Target, a FIST domain-containing protein from Campylobacter (possibly a single domain of it): MFFNFKNKSSTKKEESKKVLEALYLQENELEEKLKKINIKPKLIIGFASYQLNLAIIGNKIQNSINEQCDIILSSATDLLCNLDSNSNIENSPYKQNIQGISLMLFSEDMIENLCTNKIKLFSNIKDYTERKKLIEKEVLSINVPFEAHCINTLHYLIYDGLSQSESSLLELLYKHNPYPCALVGGGSSGNMDFSGTFIFYNGEILKNQALSLHIQFKPKISF

Starting design, an 82-residue minibinder: MRRFAFEFDDDDDDVAFVFADDDDDDDDDEIRIRRRRDLTEDAIRKILRALRRRLGDSEFGPVILELVFQLMTPDDVFVRFR

Computed backbone of the complex, before any changes:
């Protein structure tokens, strides 16, 4: 109920403004491409090659679109590029986006409410039972200051891929299920030498943490 | 007990795993992909098509599919249905 995109099956009176954009680009295209977007983004979720400096990339994005937009980026070992943005993603040709950046831009016109929660993952705590108890406290502290509903709210989770805490985190999220929303997510990744898996959140680099994002979409506009 | 499992048999060293986490009396299914190296295009298409079938007419389907496509380049991707 949030994608004007879903109305493409009827071409008559159901034309809608595009409210979600996916961009696949290189670092040197960032400022140019972001100047040309026709939406006012409220949320950007993205990925950058581990070969790029995630803080530099995140700050360039933040400075280009600016002020009232939440920006969440993750480092990635590899990136895919969708070669045909007009096709359904599952049928589109793909290629590797070497040293690239992938962005998903959500317009303010599609977002009703948005909140983030940082979750510490305690990878420095070797005792598995103690680590899990600490993570449990973090999960129980997740606060969503709006009335989230399963029909309009999506839960996005990105965790530090080097944390070795993802199984405990997911188990505890499933067990407590503080907001019964569909969950989609993954881990940040990097070079095999373990030197860099990063999450960028609004100017801050997060390590040994997960970021929990609840996205409440506006109701579908009736035509 | 019912579980969804989805494996690729394509001679790579990588194995993509898609699991239902648990199929007890709640309706929460999980699709999870963990790989050791790059997935082939065919494997990616199979995963996205399987996910499309599971999402059906979900209002979040297109968003989840795009997020999973972008996430599939990290080493771990998951989707849990309410």
């Amino acid at each position: 109920m949030f994608f004007n995109f879903k109305n493409k099956s009827s071409t008559k009176k159901e034309e809608s403004k595009k409210v979600l954009e996916a961009l696949y680009l290189q670092e040197n295209e960032l400022e140019e491409k972001l100047k040309k977007i026709n939406i006012k983004p409220k949320l950007i979720i993205g990925f950058a090659s581990y070969q790029l400096n995630l803080a530099i990339i995140g700050n360039k994005i933040q400075n280009s679109i600016n002020e009232q937009c939440d920006i969440i980026l993750s480092s990635a070992t590899d990136l895919l590029c969708n070669l045909d943005s007009n096709s359904n993603i599952e049928n589109s040709p793909y290629k590797q986006n070497i040293q690239g950046i992938s962005l998903m831009l959500f317009s303010e016109d599609m977002i009703e409410n948005l909140c983030t929660n940082k979750i510490k993952l305690f990878s420095n705590i070797k005792d598995y039972t103690e680590r899990k108890k600490l993570i449990e406290k973090e999960v129980l502290s997740i606060n969503v200051p709006f009335e989230a509903h399963c029909i309009n709210t999506l839960h996005y989770l990105i965790y530090d891929g080097l944390s070795q805490s993802e199984s405990s985190l997911l188990e505890l999220l499933y067990k407590h299920n503080p907001y019964p929303c569909a969950l989609v997510g993954g881990g940040s990744s990097g070079n095999m030498d373990f030197s860099g898996t990063f999450i960028f959140y609004n100017g801050e680099i997060l390590k040994n943490q997960a970021l929990s994002l609840h996205i409440q979409f506006k109701p579908k506009i009736s035509f | 007990m019912r579980r969804f499992a989805f494996e690729f048999d394509d001679d790579d060293d990588d194995v993509a795993f898609v699991f239902a986490d648990d199929d007890d009396d709640d309706d929460d299914d999980e699709i999870r992909i963990r790989r050791r190296r790059d997935l082939t295009e065919d494997a990616i298409r199979k995963i996205l098509r399987a996910l499309r079938r599971r999402l059906g007419d979900s209002e979040f389907g297109p968003v989840i599919l795009e997020l999973v496509f972008q996430l599939m380049t990290p080493d771990d991707v998951f989707v849990r249905f309410r």

The site centered on a largely hydrophobic stretch of target strands, including F47, M104, Y156 and V184, against which the binder laid its second helix. The binder's second strand paired with the target backbone along L183 to G187, and its first helix lay over target E90 and Y94. All structures and outcomes here came from computation, not from experiment.

## Mutant 1: V68M+Q70E

In the binder's second helix, V68 grazed target V184, while Q70 lay against target F47, S102 and M104 and hydrogen-bonded to the L103 backbone. Predicted affinity diminished versus the running best, still the starting design. M68 reached V184 more fully, and E70 traded the L103 bond for one to S102. Glutamate cannot donate a hydrogen bond as glutamine does, and its charge may have been costly among nonpolar neighbors, though neither replacement was tested alone.

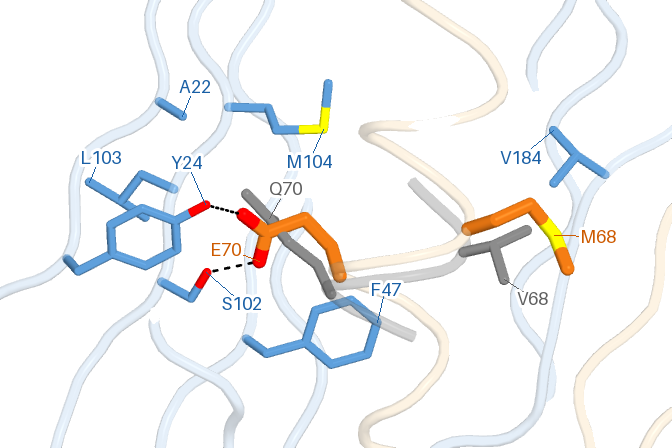
Q70E and V68M near target F47, S102, L103, M104 and V184, with old side chains in gray, new ones in orange and target residues in blue. Throughout, dashed lines are the polar contacts of just the one model drawn; the description keeps to bonds found in a majority of the models.

## Mutant 2: L67Y+R80L

Binder L67, in the second helix, nestled among target I45, M104, Y156 and V184. Binder R80, in the second strand, touched target Y174 and L183 and paired with the L183 backbone. This variant was predicted to bind far worse, and the model could not place it reliably on the target. Tyrosine may have been too large and polar for the leucine's pocket, but there were no trustworthy contacts to check this against.

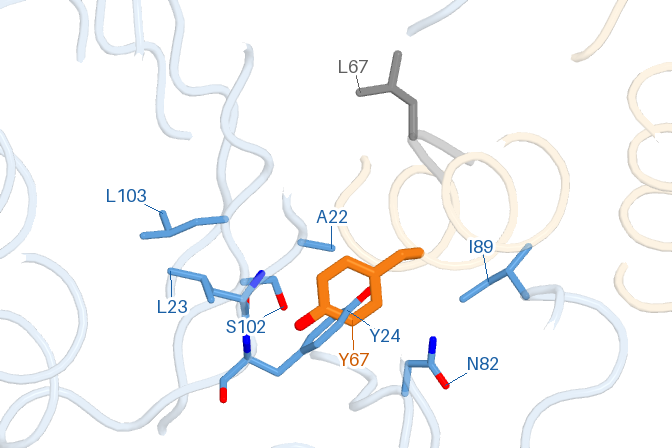
L67Y, with the variant laid onto the earlier design's pose, near target A22, L23, Y24, S102 and L103.

## Mutant 3: E30S

E30, in the binder's first strand, rested against target Y174 and hydrogen-bonded to it. Swapping in serine left an about equally good predicted binder, and the running best stood. S30 only brushed Y174, while binder R32 picked up target L170. The lost bond apparently mattered little, or the new contact offset it.

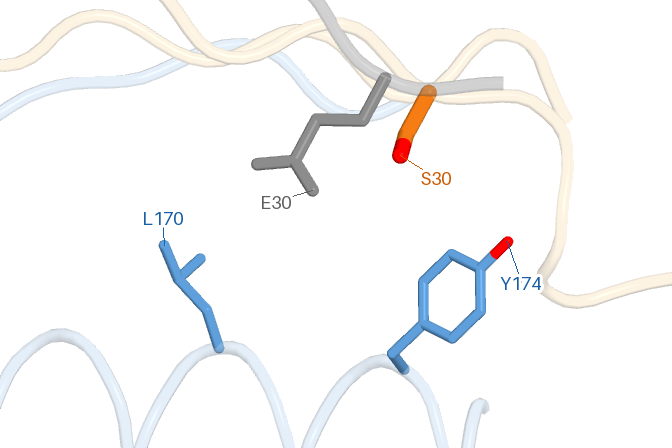
E30S beside target L170 and Y174.

## Mutant 4: F60L

F60, in the binder's second helix, covered target I151, N152, T153 and F217. Predicted affinity improved, and F60L became the running best. L60 kept only N152 and F217, but binder I64 now reached target V184. The smaller side chain may have let the helix settle more comfortably.

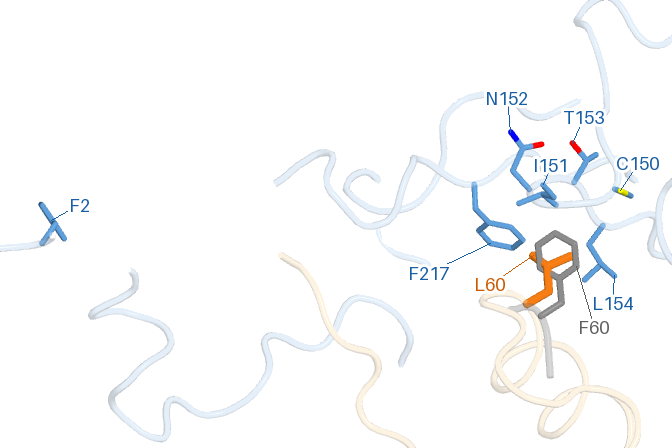
F60L among target I151, N152, T153 and F217.

## Mutant 5: E30V+F69W

Binder E30 was hydrogen-bonded to target Y174, and F69, in the second helix, sat among target Y24, L80, C81, N82, I89 and Y94. The modelled interface bound worse. V30 still touched Y174, without the bond. W69 gained a hydrogen bond to Y24 but lost C81, and binder I64 slipped off target V184. Since serine had been tolerated at position 30, the bulky tryptophan was the likelier cause, although that remained unproven.

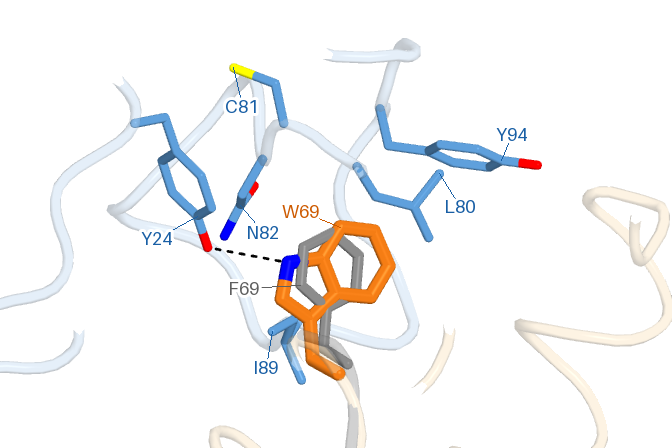
F69W among target Y24, L80, C81, N82, I89 and Y94.

## Mutant 6: L60I+F81Y

Binder L60 touched target N152 and F217, and F81, in the second strand, skimmed target A182. These replacements left a weaker predicted binder. I60 kept the same partners and Y81 met A182 more fully, but binder L67 lost target V184. Isoleucine branches close to the backbone and may have shifted the helix, though the tyrosine could also have been responsible.

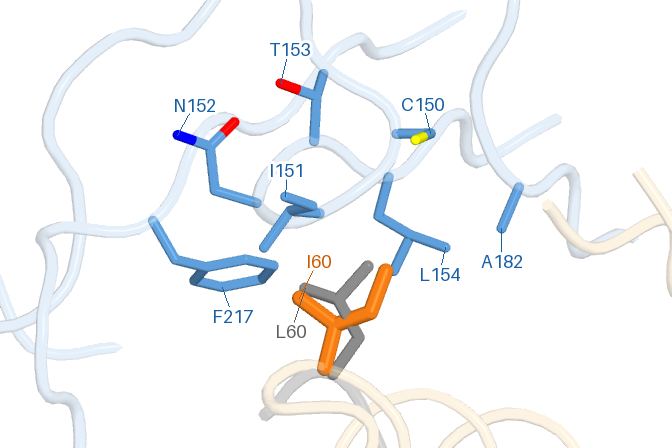
L60I near target I151, N152, T153 and F217.

## Mutant 7: R52I+L71V

R52, in the binder's first helix, formed a salt bridge with target E90. L71, in the second helix, lay against target F47 and G185. Predicted affinity fell far below the running best. I52 still touched E90 but could not pair with its charge, and the shorter V71 no longer reached G185. Losing the salt bridge, underfilling the hydrophobic center, or both could explain the drop.

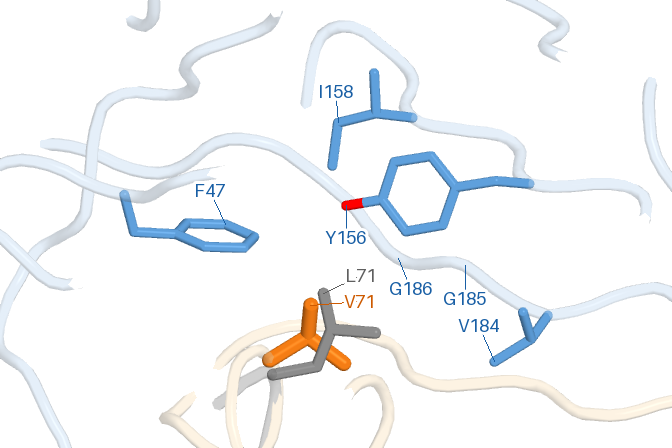
L71V near target F47, Y156, V184 and G185.

## Mutant 8: E7M+D38E

Both binder residues sat in loops: E7 had no lasting target contact, and D38 lay near the similarly negative target D78. The variant was predicted to bind about the same and was not kept. M7 made no regular contact either, while E38 exchanged the nearness to D78 for a hydrogen bond to target Q96. Such peripheral polar contacts were probably worth little.

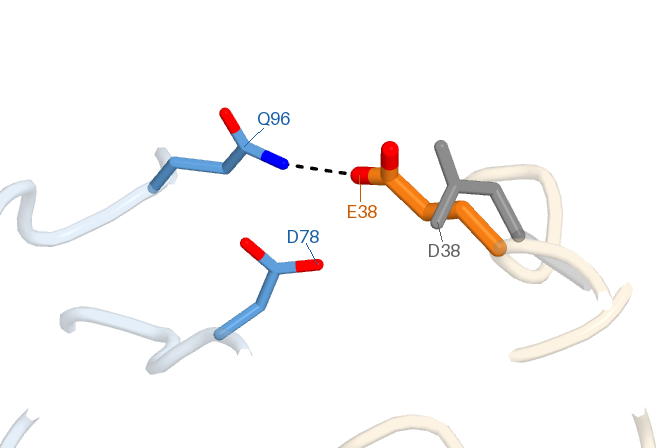
D38E near target D78 and Q96.

## Mutant 9: T73S+D76N

T73, at the end of the binder's second helix, lightly touched target D78, L79 and L80. D76, in the second strand, hydrogen-bonded to target Y159 and paired with the G187 backbone. Swapping in the pair gave a stronger predicted binder, and both were carried forward.

S73 settled against L79 and bonded to the L80 backbone, while N76 still bonded to Y159 and G187. Binder R36 also gained a bond to the target D78 backbone, and binder E30 lost its bond to target Y174. Dropping threonine's methyl group may have allowed a closer approach, and neutral asparagine may have been easier to bury than aspartate. Their contributions were not separated.

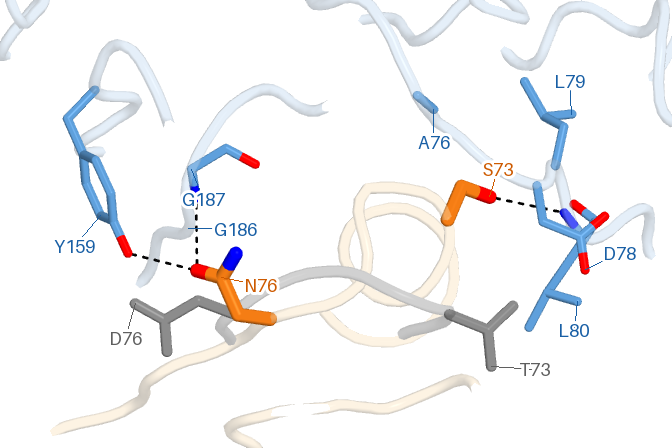
D76N and T73S near target D78, L79, L80, Y159 and G187.

## Mutant 10: E30F

In the running best, binder E30 no longer held any consistent contact with the target. With phenylalanine there, predicted affinity diminished sharply. F30 only grazed target L170, and binder R36 lost its hold on target D78 and L80. The ring may have disturbed the binder's seating, but the local contacts did not explain so large a loss.

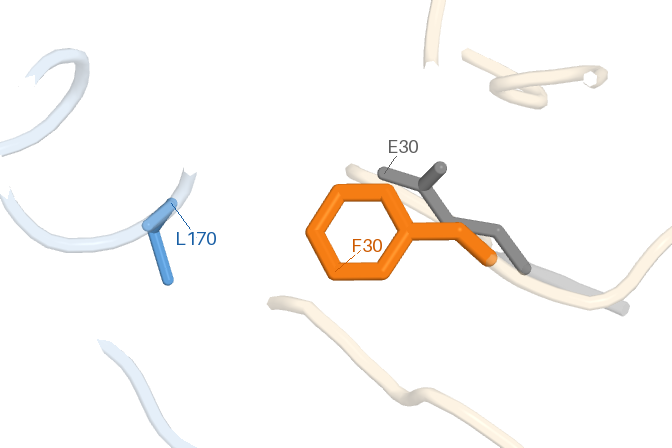
E30F beside target L170.

## Mutant 11: Q70R+P74L

Binder Q70 now touched target F47 and M104 and hydrogen-bonded to Y24, S102 and the L103 backbone. P74, in the loop after the second helix, touched target F47, A76 and S188, with a backbone bond to S189. The variant was predicted to bind better and became the running best.

R70 kept F47, M104 and the S102 bond. L74 kept F47 and A76 and reached G186, and binder L60 gained target I151 and T153. Arginine's long stem can lie along nonpolar surface while its tip donates hydrogen bonds, and leucine frees the backbone from proline's ring. Either might have improved the fit, even though hydrogen bonds were lost.

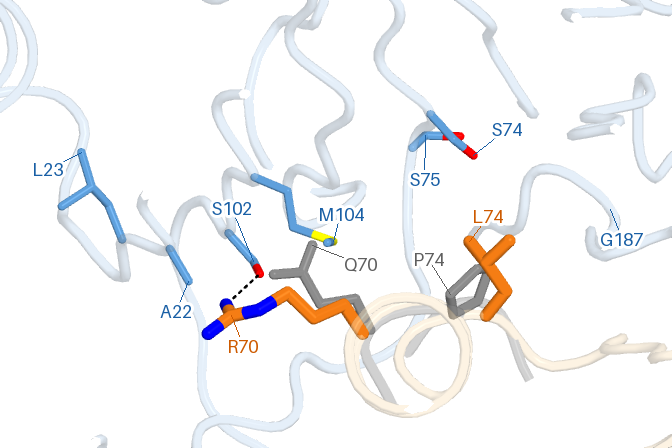
Q70R and P74L near target S74, S75, S102, M104 and G187.

## Mutant 12: S73Y+R80W

Binder S73 was tucked against target F47 and L79 and bonded to the backbone of T77, D78 and L80. Binder R80 touched target Y174 and paired with L183. These replacements left a weaker predicted binder. W80 spread over target L170, L173, Y174 and L183, and Y73 found bonds to target Q96 and S189, but the serine's backbone bonds were gone. The added surface probably did not make up for them.

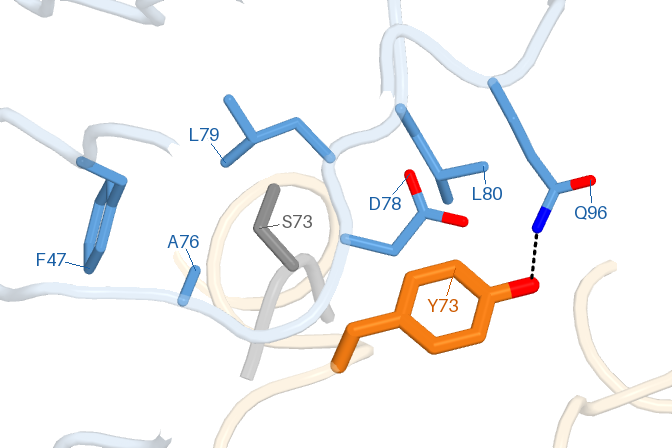
S73Y near target F47, D78, L79, L80 and Q96.

## Mutant 13: I64V+F78L

Binder I64, in the second helix, touched target L154. F78, in the second strand, covered target L157, Y159, L170 and L183 to G186, and paired with the G185 backbone. Predicted affinity was roughly retained, and the running best stood. V64 made only faint contact, and L78 kept just L170, L183 and the G185 pairing. That pairing and a moderate hydrophobic side chain were apparently enough.

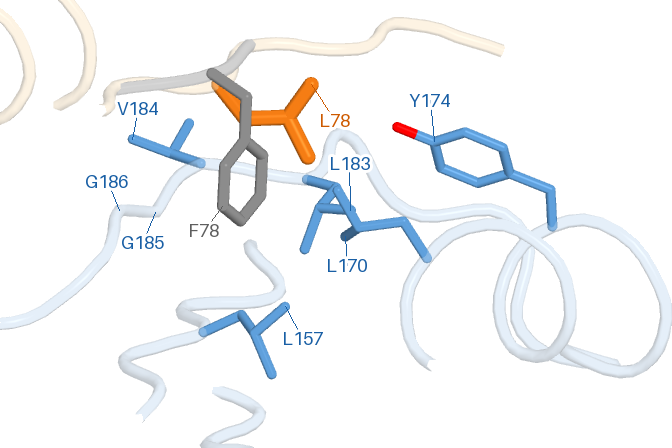
F78L near target L157, L170, L183 and G185.

## Mutant 14: V63I

V63, in the binder's second helix, rested on target F106 and F217. The modelled interface bound much as before, and the replacement was not kept. I63 additionally reached target F3, suggesting room for an extra carbon but little reward for it.

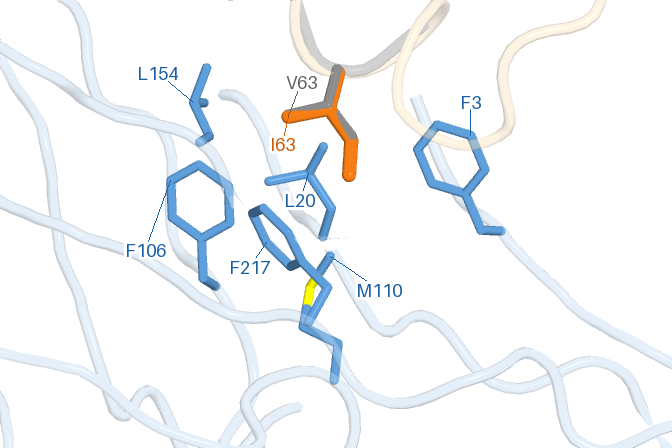
V63I among target F3, F106 and F217.

## Mutant 15: E66L+S73Q

Binder E66, in the second helix, touched target M104, and S73 was bonded to the target backbone at T77, D78 and L80. Swapping in the pair gave a weaker predicted binder. L66 added target L20. Q73 bonded to target S102 but, like tyrosine, gave up the serine's backbone bonds. This again suggested that position 73 suited a small residue, although both larger ones came with a second replacement.

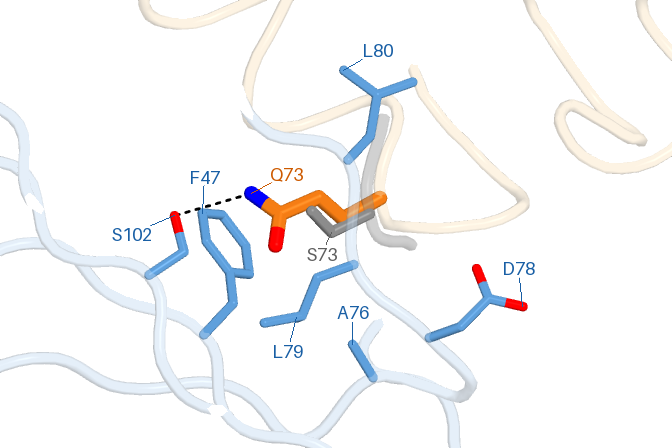
S73Q near target F47, D78, L79, L80 and S102.

## Mutant 16: A16V

A16 lay in a binder loop without any persistent target contact. Predicted affinity stayed about level, and the running best was unchanged. V16 did not engage the target either, which probably explained the indifference.

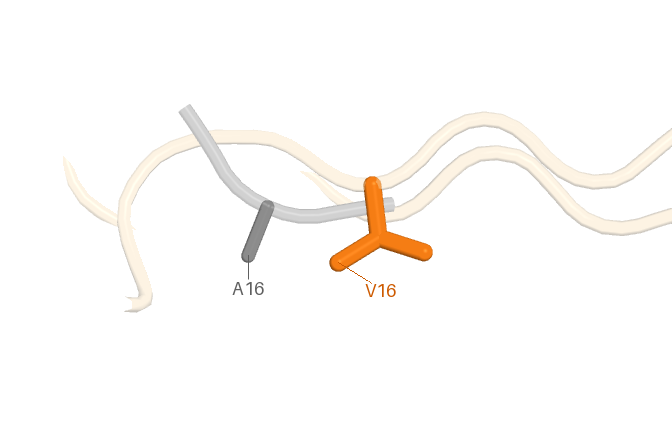
A16V, with the old binder laid onto the new pose and no target residue close enough to draw.

## The final design

The best design overall was mutant 11, which carried F60L+Q70R+T73S+P74L+D76N. It was predicted to bind far better than the start, with a confidently modelled interface.

Final sequence: MRRFAFEFDDDDDDVAFVFADDDDDDDDDEIRIRRRRDLTEDAIRKILRALRRRLGDSELGPVILELVFRLMSLDNVFVRFR

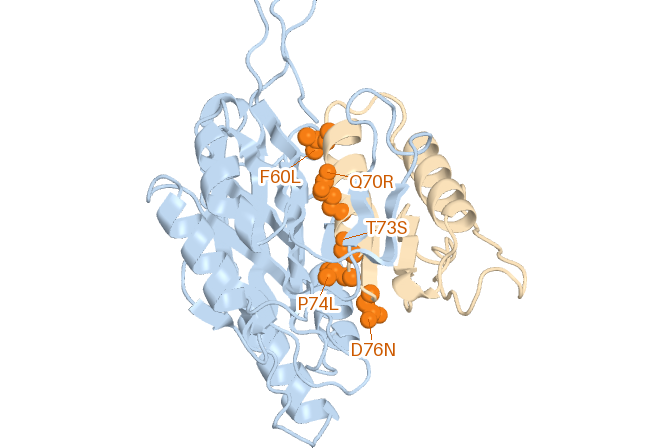
The whole final complex, with the target in pale blue, the binder in pale orange and side chains that differ from the start as orange spheres.

## What the predictions favored

The binder's second helix carried the center of the interface. The predictions favored leucines at binder 67 and 71 against target M104, F47, Y156 and V184, and phenylalanine at binder 69 against target L80, I89 and Y94, though these were only varied in double mutants. The clearest single gain was leucine over phenylalanine at binder 60, beside target F217. Where the helix ended, the favored binder residues were a long hydrogen-bond donor at 70, a small serine at 73 against the target backbone, leucine at 74 and a neutral amide at 76, all gained in pairs.

On the flanks, the best models kept binder R52 against target E90, and the backbone of binder 76, 78 and 80 paired with target G187, G185 and L183. Binder 63, 64 and 78 tolerated modest changes in hydrophobic size.

The predictions argued against phenylalanine at binder 30 and, less certainly, against extra bulk at 67, 69 or 73, an acid at 70, a shorter side chain at 71, and loss of the arginine at 52 or 80. Added contacts often brought no predicted gain, especially when they displaced bonds to the target backbone.